# Nanobody recognition of a DUF3194 domain-containing protein

The target is a DUF3194 domain-containing protein from Candidatus Verstraetearchaeota archaeon.

Target sequence: MSLGQETVRQICEEAEKAARKFIFSKVKKRYIRNLIVEVLAEQSEEQGLQFTVSIELDVHPIFRGEIKKLVDEATNVALKVIDNNMKVLKHEEKASQRT

Starting nanobody, numbered sequentially along the chain: QVQLVESGGGLVQAGGSLRLSCAASGRTSSIKLMGWFRQAQGKEREFVATILLSYNIAYYTNSVKGRFTISRDDATNTVYLQMNSLKPEDTAIYYCAAGEELDWLIFFAGEGIDYWGQGTQVTVSS

Here is the predicted structure of the unmutated complex.
Amino acid sequence: MSLGQETVRQICEEAEKAARKFIFSKVKKRYIRNLIVEVLAEQSEEQGLQFTVSIELDVHPIFRGEIKKLVDEATNVALKVIDNNMKVLKHEEKASQRT
Amino acid sequence: QVQLVESGGGLVQAGGSLRLSCAASGRTSSIKLMGWFRQAQGKEREFVATILLSYNIAYYTNSVKGRFTISRDDATNTVYLQMNSLKPEDTAIYYCAAGEELDWLIFFAGEGIDYWGQGTQVTVSS
């Protein structure tokens, strides 16, 4: 893995926190019956490092917003965090290799 | 112009596995996202999985999480969907999709898709 394990773990945690923060900004915590936000990084010989994002949200029936749309938006937030971190790290890696 | 060609569909019993392939040809350097949608008879086409080609970031619809894996082979411009633990409700025509814009939200919605394949049938019998 060209990235350190601690760096990868920090990216996953940052993405998870951002998605949770987004959801809490739209739904009061007392209405949330279950929230699972999971960002995993897996290493394989075939694919190298791969990130995956999973969000499950269950809210009290009194909440009348569109849950699927909210989950999709929160997923986008997490993916953007990963995308931004990887873009910066890949740019830094390439610059270092040129020297 | 990009052309997407799917393969790997077929008939399989519940609990079985299939691997779908999507080969992209033409001017593929502009593609940012590739993924899979499916359409069961009488239903709307729905998002299944996507991968960001540049950084290998994958996202899956909840009903396939843990069972399906999307991957890619840069050397052949091919994206794969490994489908394990198949269920009858996975029966559908599976379409490969490619987008030139990096916008996850419109991609999930089936919008911002610049290229579609013609589809491959997957049938899961009980």

All structures and effects described here come from computer predictions of the complex, not from measurements.

## 1. I57L/A58L/L102A

In the nanobody's CDR2, I57 rests against target I82 and D83, while A58 touches target Q50 and forms a backbone hydrogen bond with F51. In CDR3, L102 only grazes target K80 and D83.

The mutant is predicted to boost binding and becomes the running best. L57 contacts target F51, L79 and I82, L58 keeps the backbone bond, and binder W104 gains contact with target D83, although a few contacts elsewhere lapse. Leucine at 57 may fit the hydrophobic patch better, but the three substitutions are not separated.

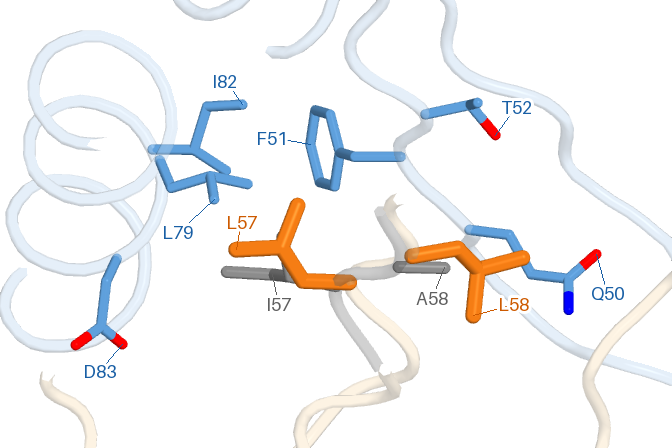
I57L and A58L near target Q50, F51, L79 and I82, with old side chains gray, new ones orange and target residues blue. Each close-up shows one of several predicted models, with close polar atoms joined by dashes; the text follows the consensus of the predictions, so the two can differ.

## 2. S54Y/L58Q/Y59N/F108N

Binder S54 skims target K90, and L58 pairs with the backbone of target F51. Binder Y59 lies against target V53 and T75, and F108 of CDR3 against D72 and T75.

Predicted binding falls sharply, and the mutant is dropped. No reliable docking arrangement emerges. Exchanging a leucine and two aromatic rings for polar amides plausibly removes too much nonpolar surface.

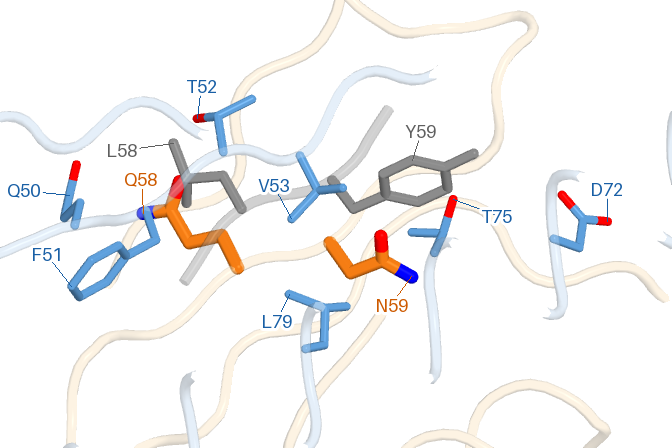
L58Q and Y59N beside target Q50, F51, T52, V53 and T75.

## 3. Y59K/G99L

The ring of binder Y59 covers target V53 and T75, whereas G99 in CDR3 makes no lasting contact.

This pair is predicted to be highly advantageous and becomes the running best. K59 still touches target T75 and now hydrogen-bonds to the backbone of V53. Its neighbor L58 gains contact with target T52 and a backbone bond to V53, extending the pairing along the target's strand. A flexible lysine may let the two chains settle closer. L99 stays off the target, though it could contribute by shaping CDR3.

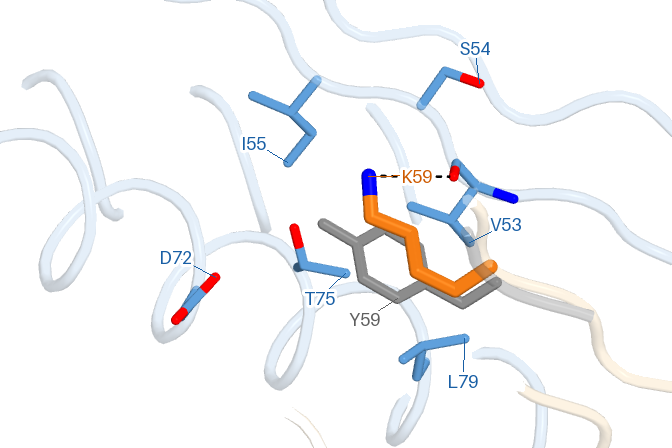
Y59K near target V53, S54, I55 and T75.

## 4. L57F/L105T

Binder L57 sits among target F51, L79 and I82. L105, in CDR3, leans on helix residues D72, E73 and N76 of the target.

The substitutions are predicted to be severely damaging, so the running best stands. With no dependable model of the complex, the cause is uncertain: phenylalanine may crowd the patch, or threonine may be too short to cover the helix.

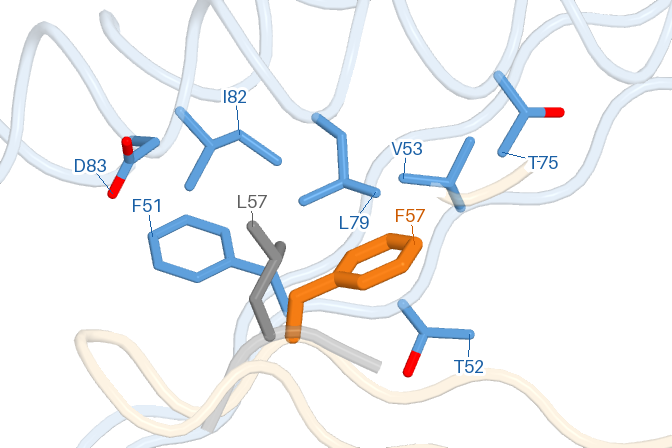
L57F with target F51, V53, L79 and I82.

## 5. L58N/L105H

Binder L58 lies across target Q50 and T52 and makes backbone bonds to F51 and V53. Binder L105 contacts target D72, E73 and N76.

Replacing both leucines is predicted to diminish binding greatly, and the mutant is set aside. Its placement on the target is unresolved. Although these leucines face polar residues, they probably cover the carbon-rich parts of those side chains, a role less suited to asparagine and histidine.

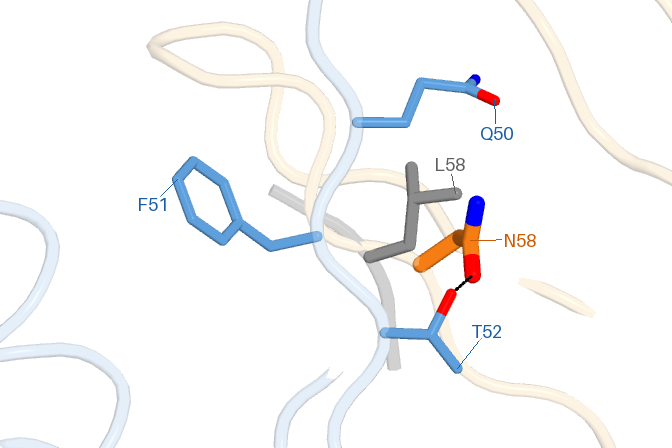
L58N beside target Q50, F51 and T52.

## 6. W104Y/F108Y

Two CDR3 rings line the target helix: W104 against L79, K80 and D83, and F108 against D72 and T75.

Though conservative, the pair is predicted to be very damaging and is not kept. The model finds no convincing way to dock it. Tyrosine offers less surface than tryptophan, and at 108 it adds a hydroxyl that may be costly to bury.

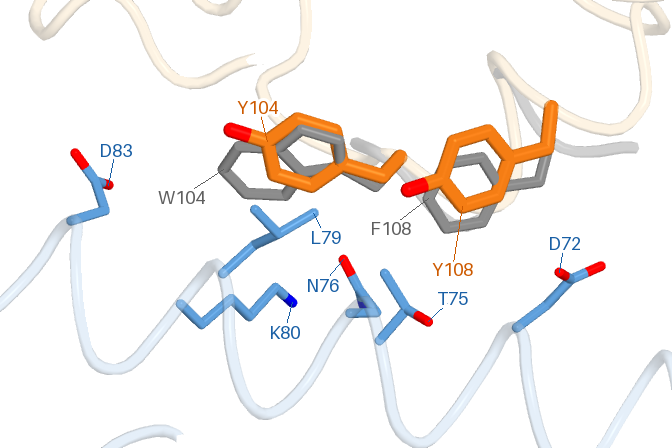
W104Y and F108Y along target D72, T75, N76, L79, K80 and D83.

## 7. L57I/L58V/L105R/F108R

Binder L57 meets the target's F51, L79 and I82, and L58 follows the strand from Q50 to V53. Binder L105 and F108 both touch target D72, with L105 also reaching E73 and N76, and F108 reaching T75.

A large loss of binding is predicted, leaving the running best in place. I57, V58 and R105 keep their predecessors' contacts, but R108 leaves target T75 and approaches the like-charged K68. Binder K59 loses its hydrogen bond, and W104 trades target K80 and D83 for a bond to D72. Neither arginine forms a salt bridge, so nearby acidic residues seem not to repay the added charge.

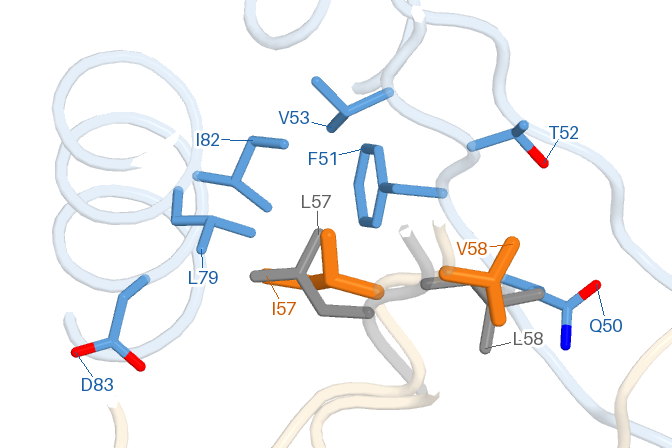
L58V and L57I near target Q50, F51, T52, V53, L79 and I82.

## 8. L52R/S54A/I106L/A109S

Binder L52, in CDR2, makes only glancing contact with target D83. Binder S54, I106 and A109 have no persistent partners on the target.

The combination is predicted to be advantageous and takes over as the running best. R52 forms a salt bridge with target D83, binder Y55 and L57 also gain contact with that aspartate, and the W104 backbone hydrogen-bonds to target N76. The charge pair is the likeliest explanation, since the other three new residues stay clear of the target, but it is not tested alone.

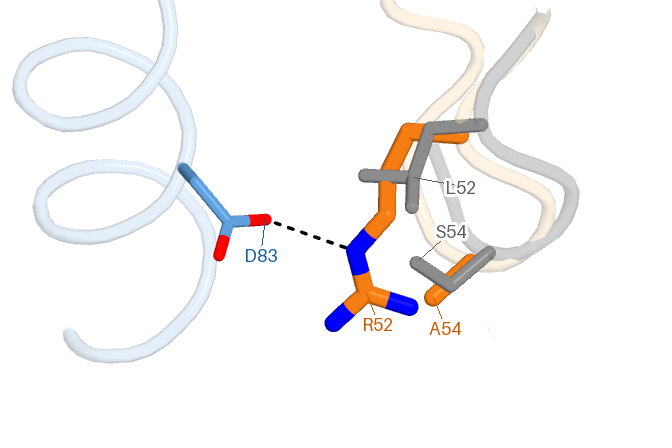
L52R and S54A shown with target D83.

## 9. L58V/K59Q/F108H

Binder L58 and K59 both hydrogen-bond to the backbone of target V53. K59 also touches target T75, as does binder F108, which covers D72 too.

Predicted binding is much diminished, and the running best is retained. Q59 preserves its hydrogen bond, but V58 loses the one to V53, and H108 scarcely reaches D72. Framework residue K65 also loses its salt bridge to target E38. Weaker contact with both strand and helix probably accounts for the decline.

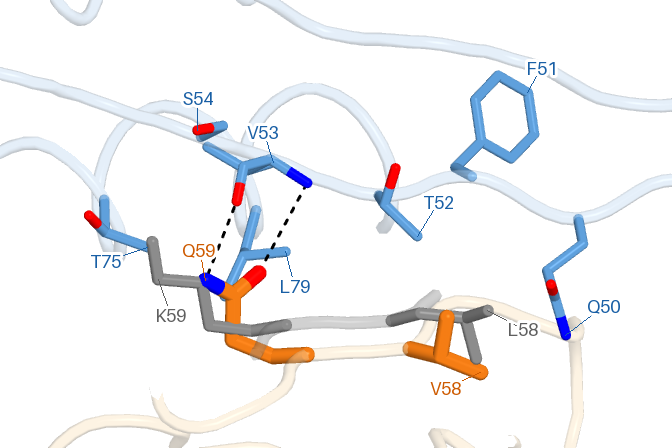
L58V and K59Q near target Q50, F51, T52, V53 and T75.

## 10. N56L/K59I/W104M

Binder N56 touches target Q50 and hydrogen-bonds to the backbones of Q47 and F51. Binder K59 bonds to target V53, and W104 spans N76, L79, K80 and D83.

This mutant is predicted to be strongly damaging and is discarded. It has no trustworthy bound structure. Leucine and isoleucine cannot make side-chain hydrogen bonds, and methionine lacks the breadth of tryptophan, so any of the three could be responsible.

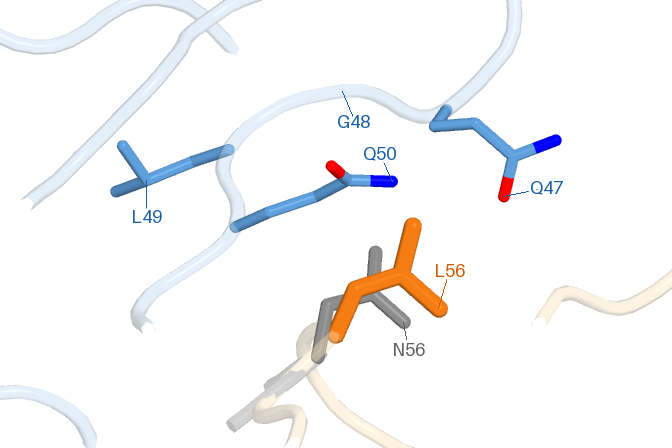
N56L beside target Q47, G48, L49 and Q50.

## 11. L57I/K59Y/F108M

Binder L57 now contacts target L79, I82 and D83. K59 links the target's V53 backbone with T75, and F108 rests on D72 and T75.

The mutant, which restores two starting residues, is predicted to diminish binding and is not adopted. Y59 touches target V53, T75 and L79 without a hydrogen bond, I57 exchanges L79 for F51, and M108 retains only D72. The bond from binder L58 to V53 disappears, as do framework contacts with target T52 and E38. This mirrors mutant 3 and supports the idea that lysine at 59 helps the backbones pair.

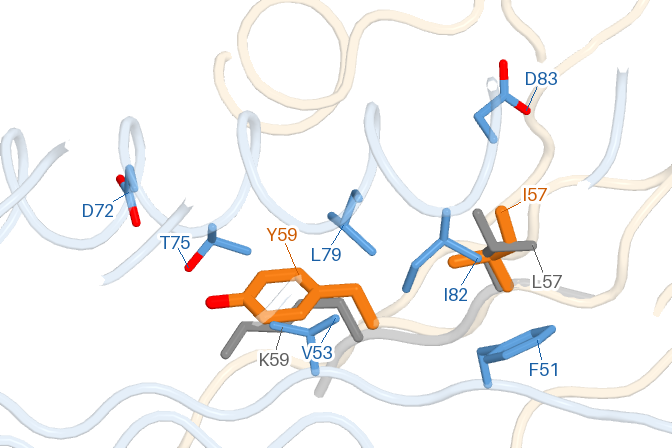
L57I and K59Y among target F51, V53, T75, L79, I82 and D83.

## 12. R52L/L57I/W104F

Three binder residues converge on target D83: R52 forms the salt bridge, L57 also touches L79 and I82, and W104 extends over N76, L79 and K80.

The effect is predicted to be heavily damaging, and the running best holds. I57 keeps its partners and adds target F51, but L52 merely touches D83, and F104 contacts only L79. Losing both the charge pair and the broad indole ring is the probable cause.

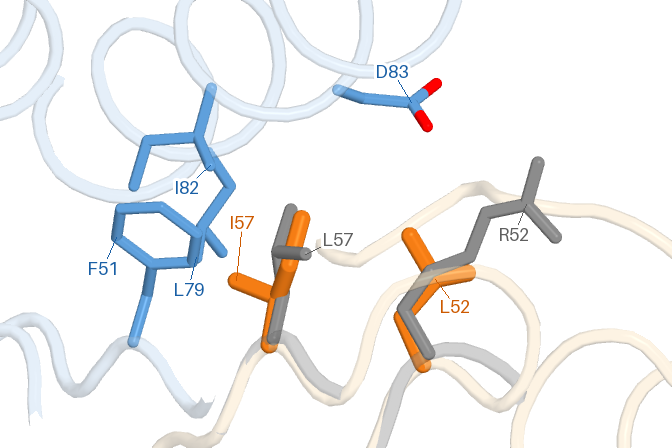
L57I and R52L near target F51, L79, I82 and D83.

## 13. R52P/Y55H/A102I/L105K

In CDR2, R52 pairs with target D83, and Y55 lies on D83, M86 and K87. In CDR3, the A102 backbone bonds to target K80, and L105 covers D72, E73 and N76.

Binding is predicted to drop steeply, so none of these substitutions is carried forward. The bound geometry is undetermined. Proline cannot supply the salt bridge and may distort CDR2, although three other changes obscure its share.

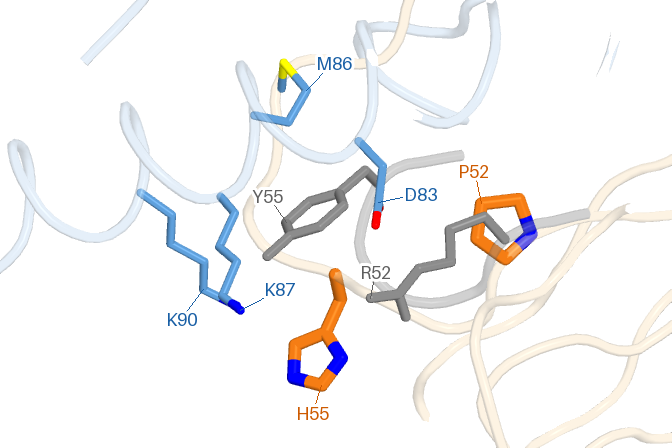
Y55H and R52P, laid onto the earlier design's pose, near target D83, M86, K87 and K90.

## 14. R52S/Y55H/L58N/F108Y

Binder R52 and Y55 engage the target helix around D83, and F108 engages it at D72 and T75. Binder L58 lies on the target strand at Q50 and T52.

The set is predicted to diminish binding severely and is rejected. No credible complex is obtained. Serine is too short and lacks the charge to replace arginine, while each of the other substitutions has already appeared in a poorly scoring mutant.

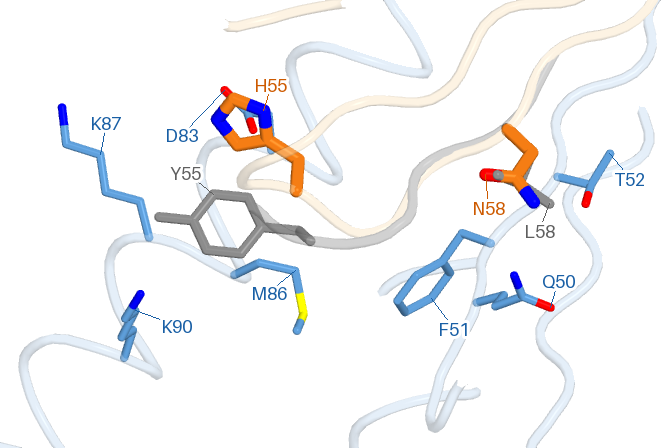
Y55H and L58N, overlaid on the earlier design's pose, with target Q50, T52, D83, M86 and K87.

## 15. N56E/K59H/A102D/F108H

Binder N56 and K59 hydrogen-bond to the target backbone at Q47, F51 and V53. Binder A102 bonds to target K80, and F108 touches D72 and T75.

The prediction is for major damage, and the running best remains. The model cannot place this nanobody with confidence. An aspartate at 102 might attract target K80 but could also be repelled by D83, and histidine may lack the reach of K59.

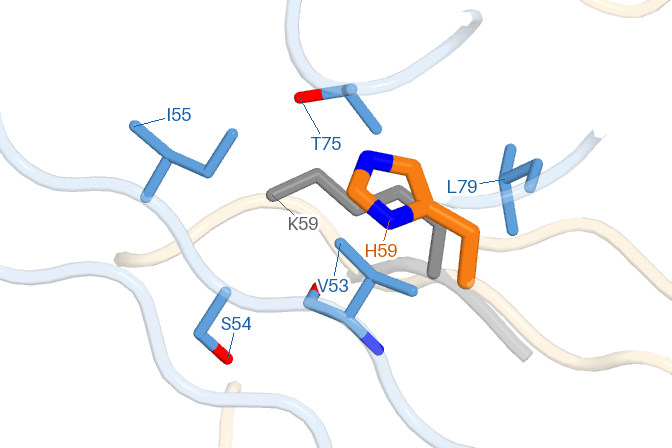
K59H near target V53, S54, I55 and T75.

## 16. Y55T/L57I/F108P

These binder residues cover successive stretches of the target helix: F108 at D72 and T75, L57 at L79, I82 and D83, and Y55 at D83, M86 and K87.

Predicted binding weakens greatly, and the mutant goes no further. It yields no settled binding mode. Removing a ring from each end of the helix contact probably costs considerable surface, and proline may also reshape CDR3.

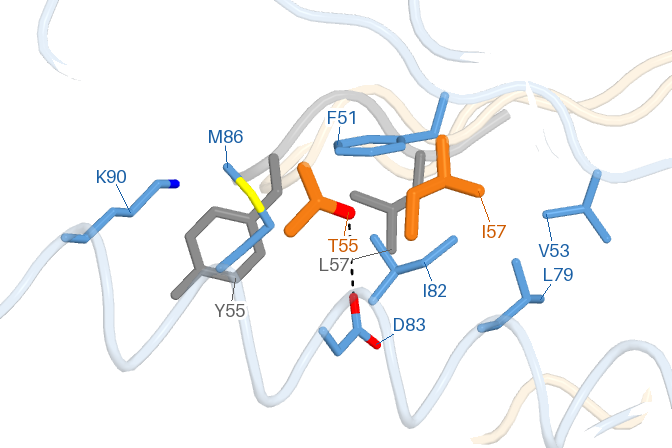
L57I and Y55T beside target L79, I82, D83, M86 and K90.

## 17. L58I/W104M

Binder L58 covers target Q50 and T52 while pairing with F51 and V53. Binder W104 touches target L79, K80 and D83, and bonds through its backbone to N76.

The two substitutions are predicted to be highly damaging and are not retained. I58 preserves all of leucine's contacts, whereas M104 keeps only target L79, and binder A102 loses its bond to K80. A new bond from binder N62 to the target I55 backbone does not compensate. As in mutant 12, the contacts point toward the missing tryptophan.

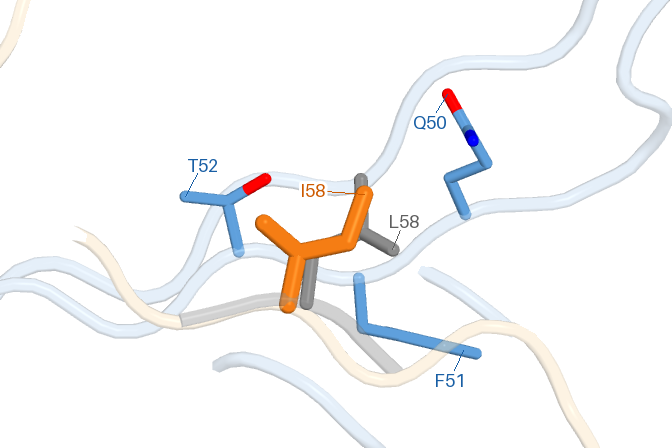
L58I against target Q50, F51 and T52.

## 18. Y55L/N56K/L57R/L58M

This continuous stretch of CDR2 bridges two target surfaces. Y55 and L57 face the helix between L79 and K87, while N56 and L58 follow the chain from Q47 to V53.

Rewriting it is predicted to diminish binding drastically, and the running best is unchanged. No well-defined complex results. Arginine at 57 would bring a charge against target L79 and I82, a likely penalty alongside the loss of the Y55 ring.

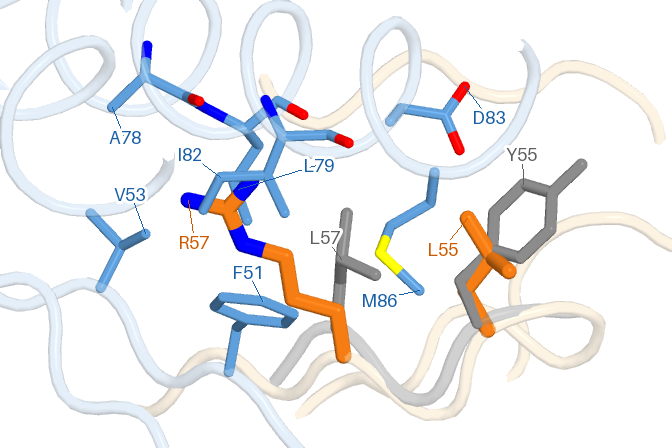
L57R and Y55L, superimposed on the earlier design's pose, near target F51, L79, I82, D83 and M86.

## What the target asks of a binder

The best design overall is mutant 8, which accumulates I57L/A58L/L102A, Y59K/G99L and L52R/S54A/I106L/A109S. It is predicted to bind much better than the starting nanobody, with a confidently modelled interface.

Final sequence: QVQLVESGGGLVQAGGSLRLSCAASGRTSSIKLMGWFRQAQGKEREFVATIRLAYNLLKYTNSVKGRFTISRDDATNTVYLQMNSLKPEDTAIYYCAALEEADWLLFFSGEGIDYWGQGTQVTVSS

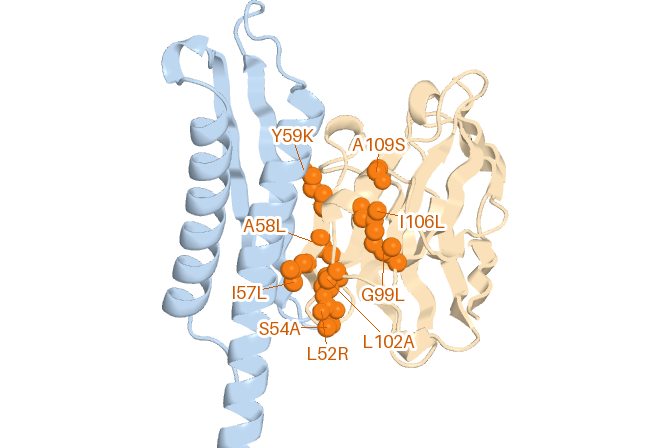
The final complex, with the target pale blue, the binder pale orange and side chains that differ from the start as orange spheres.

The predictions favor a binder that pairs with the target's strand while covering the adjacent helix. On the strand, binder N56 and L58 make backbone bonds to target F51 and V53, and K59 adds a bond to V53 while touching T75. A small polar residue at 56, leucine at 58 and lysine at 59 are the preferred combination. Framework Y60 and K65 support it through target T52 and E38.

On the helix, the models favor arginine at binder position 52 opposite target D83, tyrosine at 55 over M86 and K87, and leucine at 57 against L79 and I82. In CDR3, they favor a small residue at 102, a broad tryptophan at 104, and nonpolar leucine and phenylalanine at 105 and 108 around target D72.

The changes to avoid are shrinking W104, giving up the D83 salt bridge, disturbing the backbone pairing, and putting polar or charged side chains at 57, 58, 105 or 108, even where acidic target residues lie close by. Because every mutant combines substitutions, these predicted preferences are firmer as a pattern than at any single position.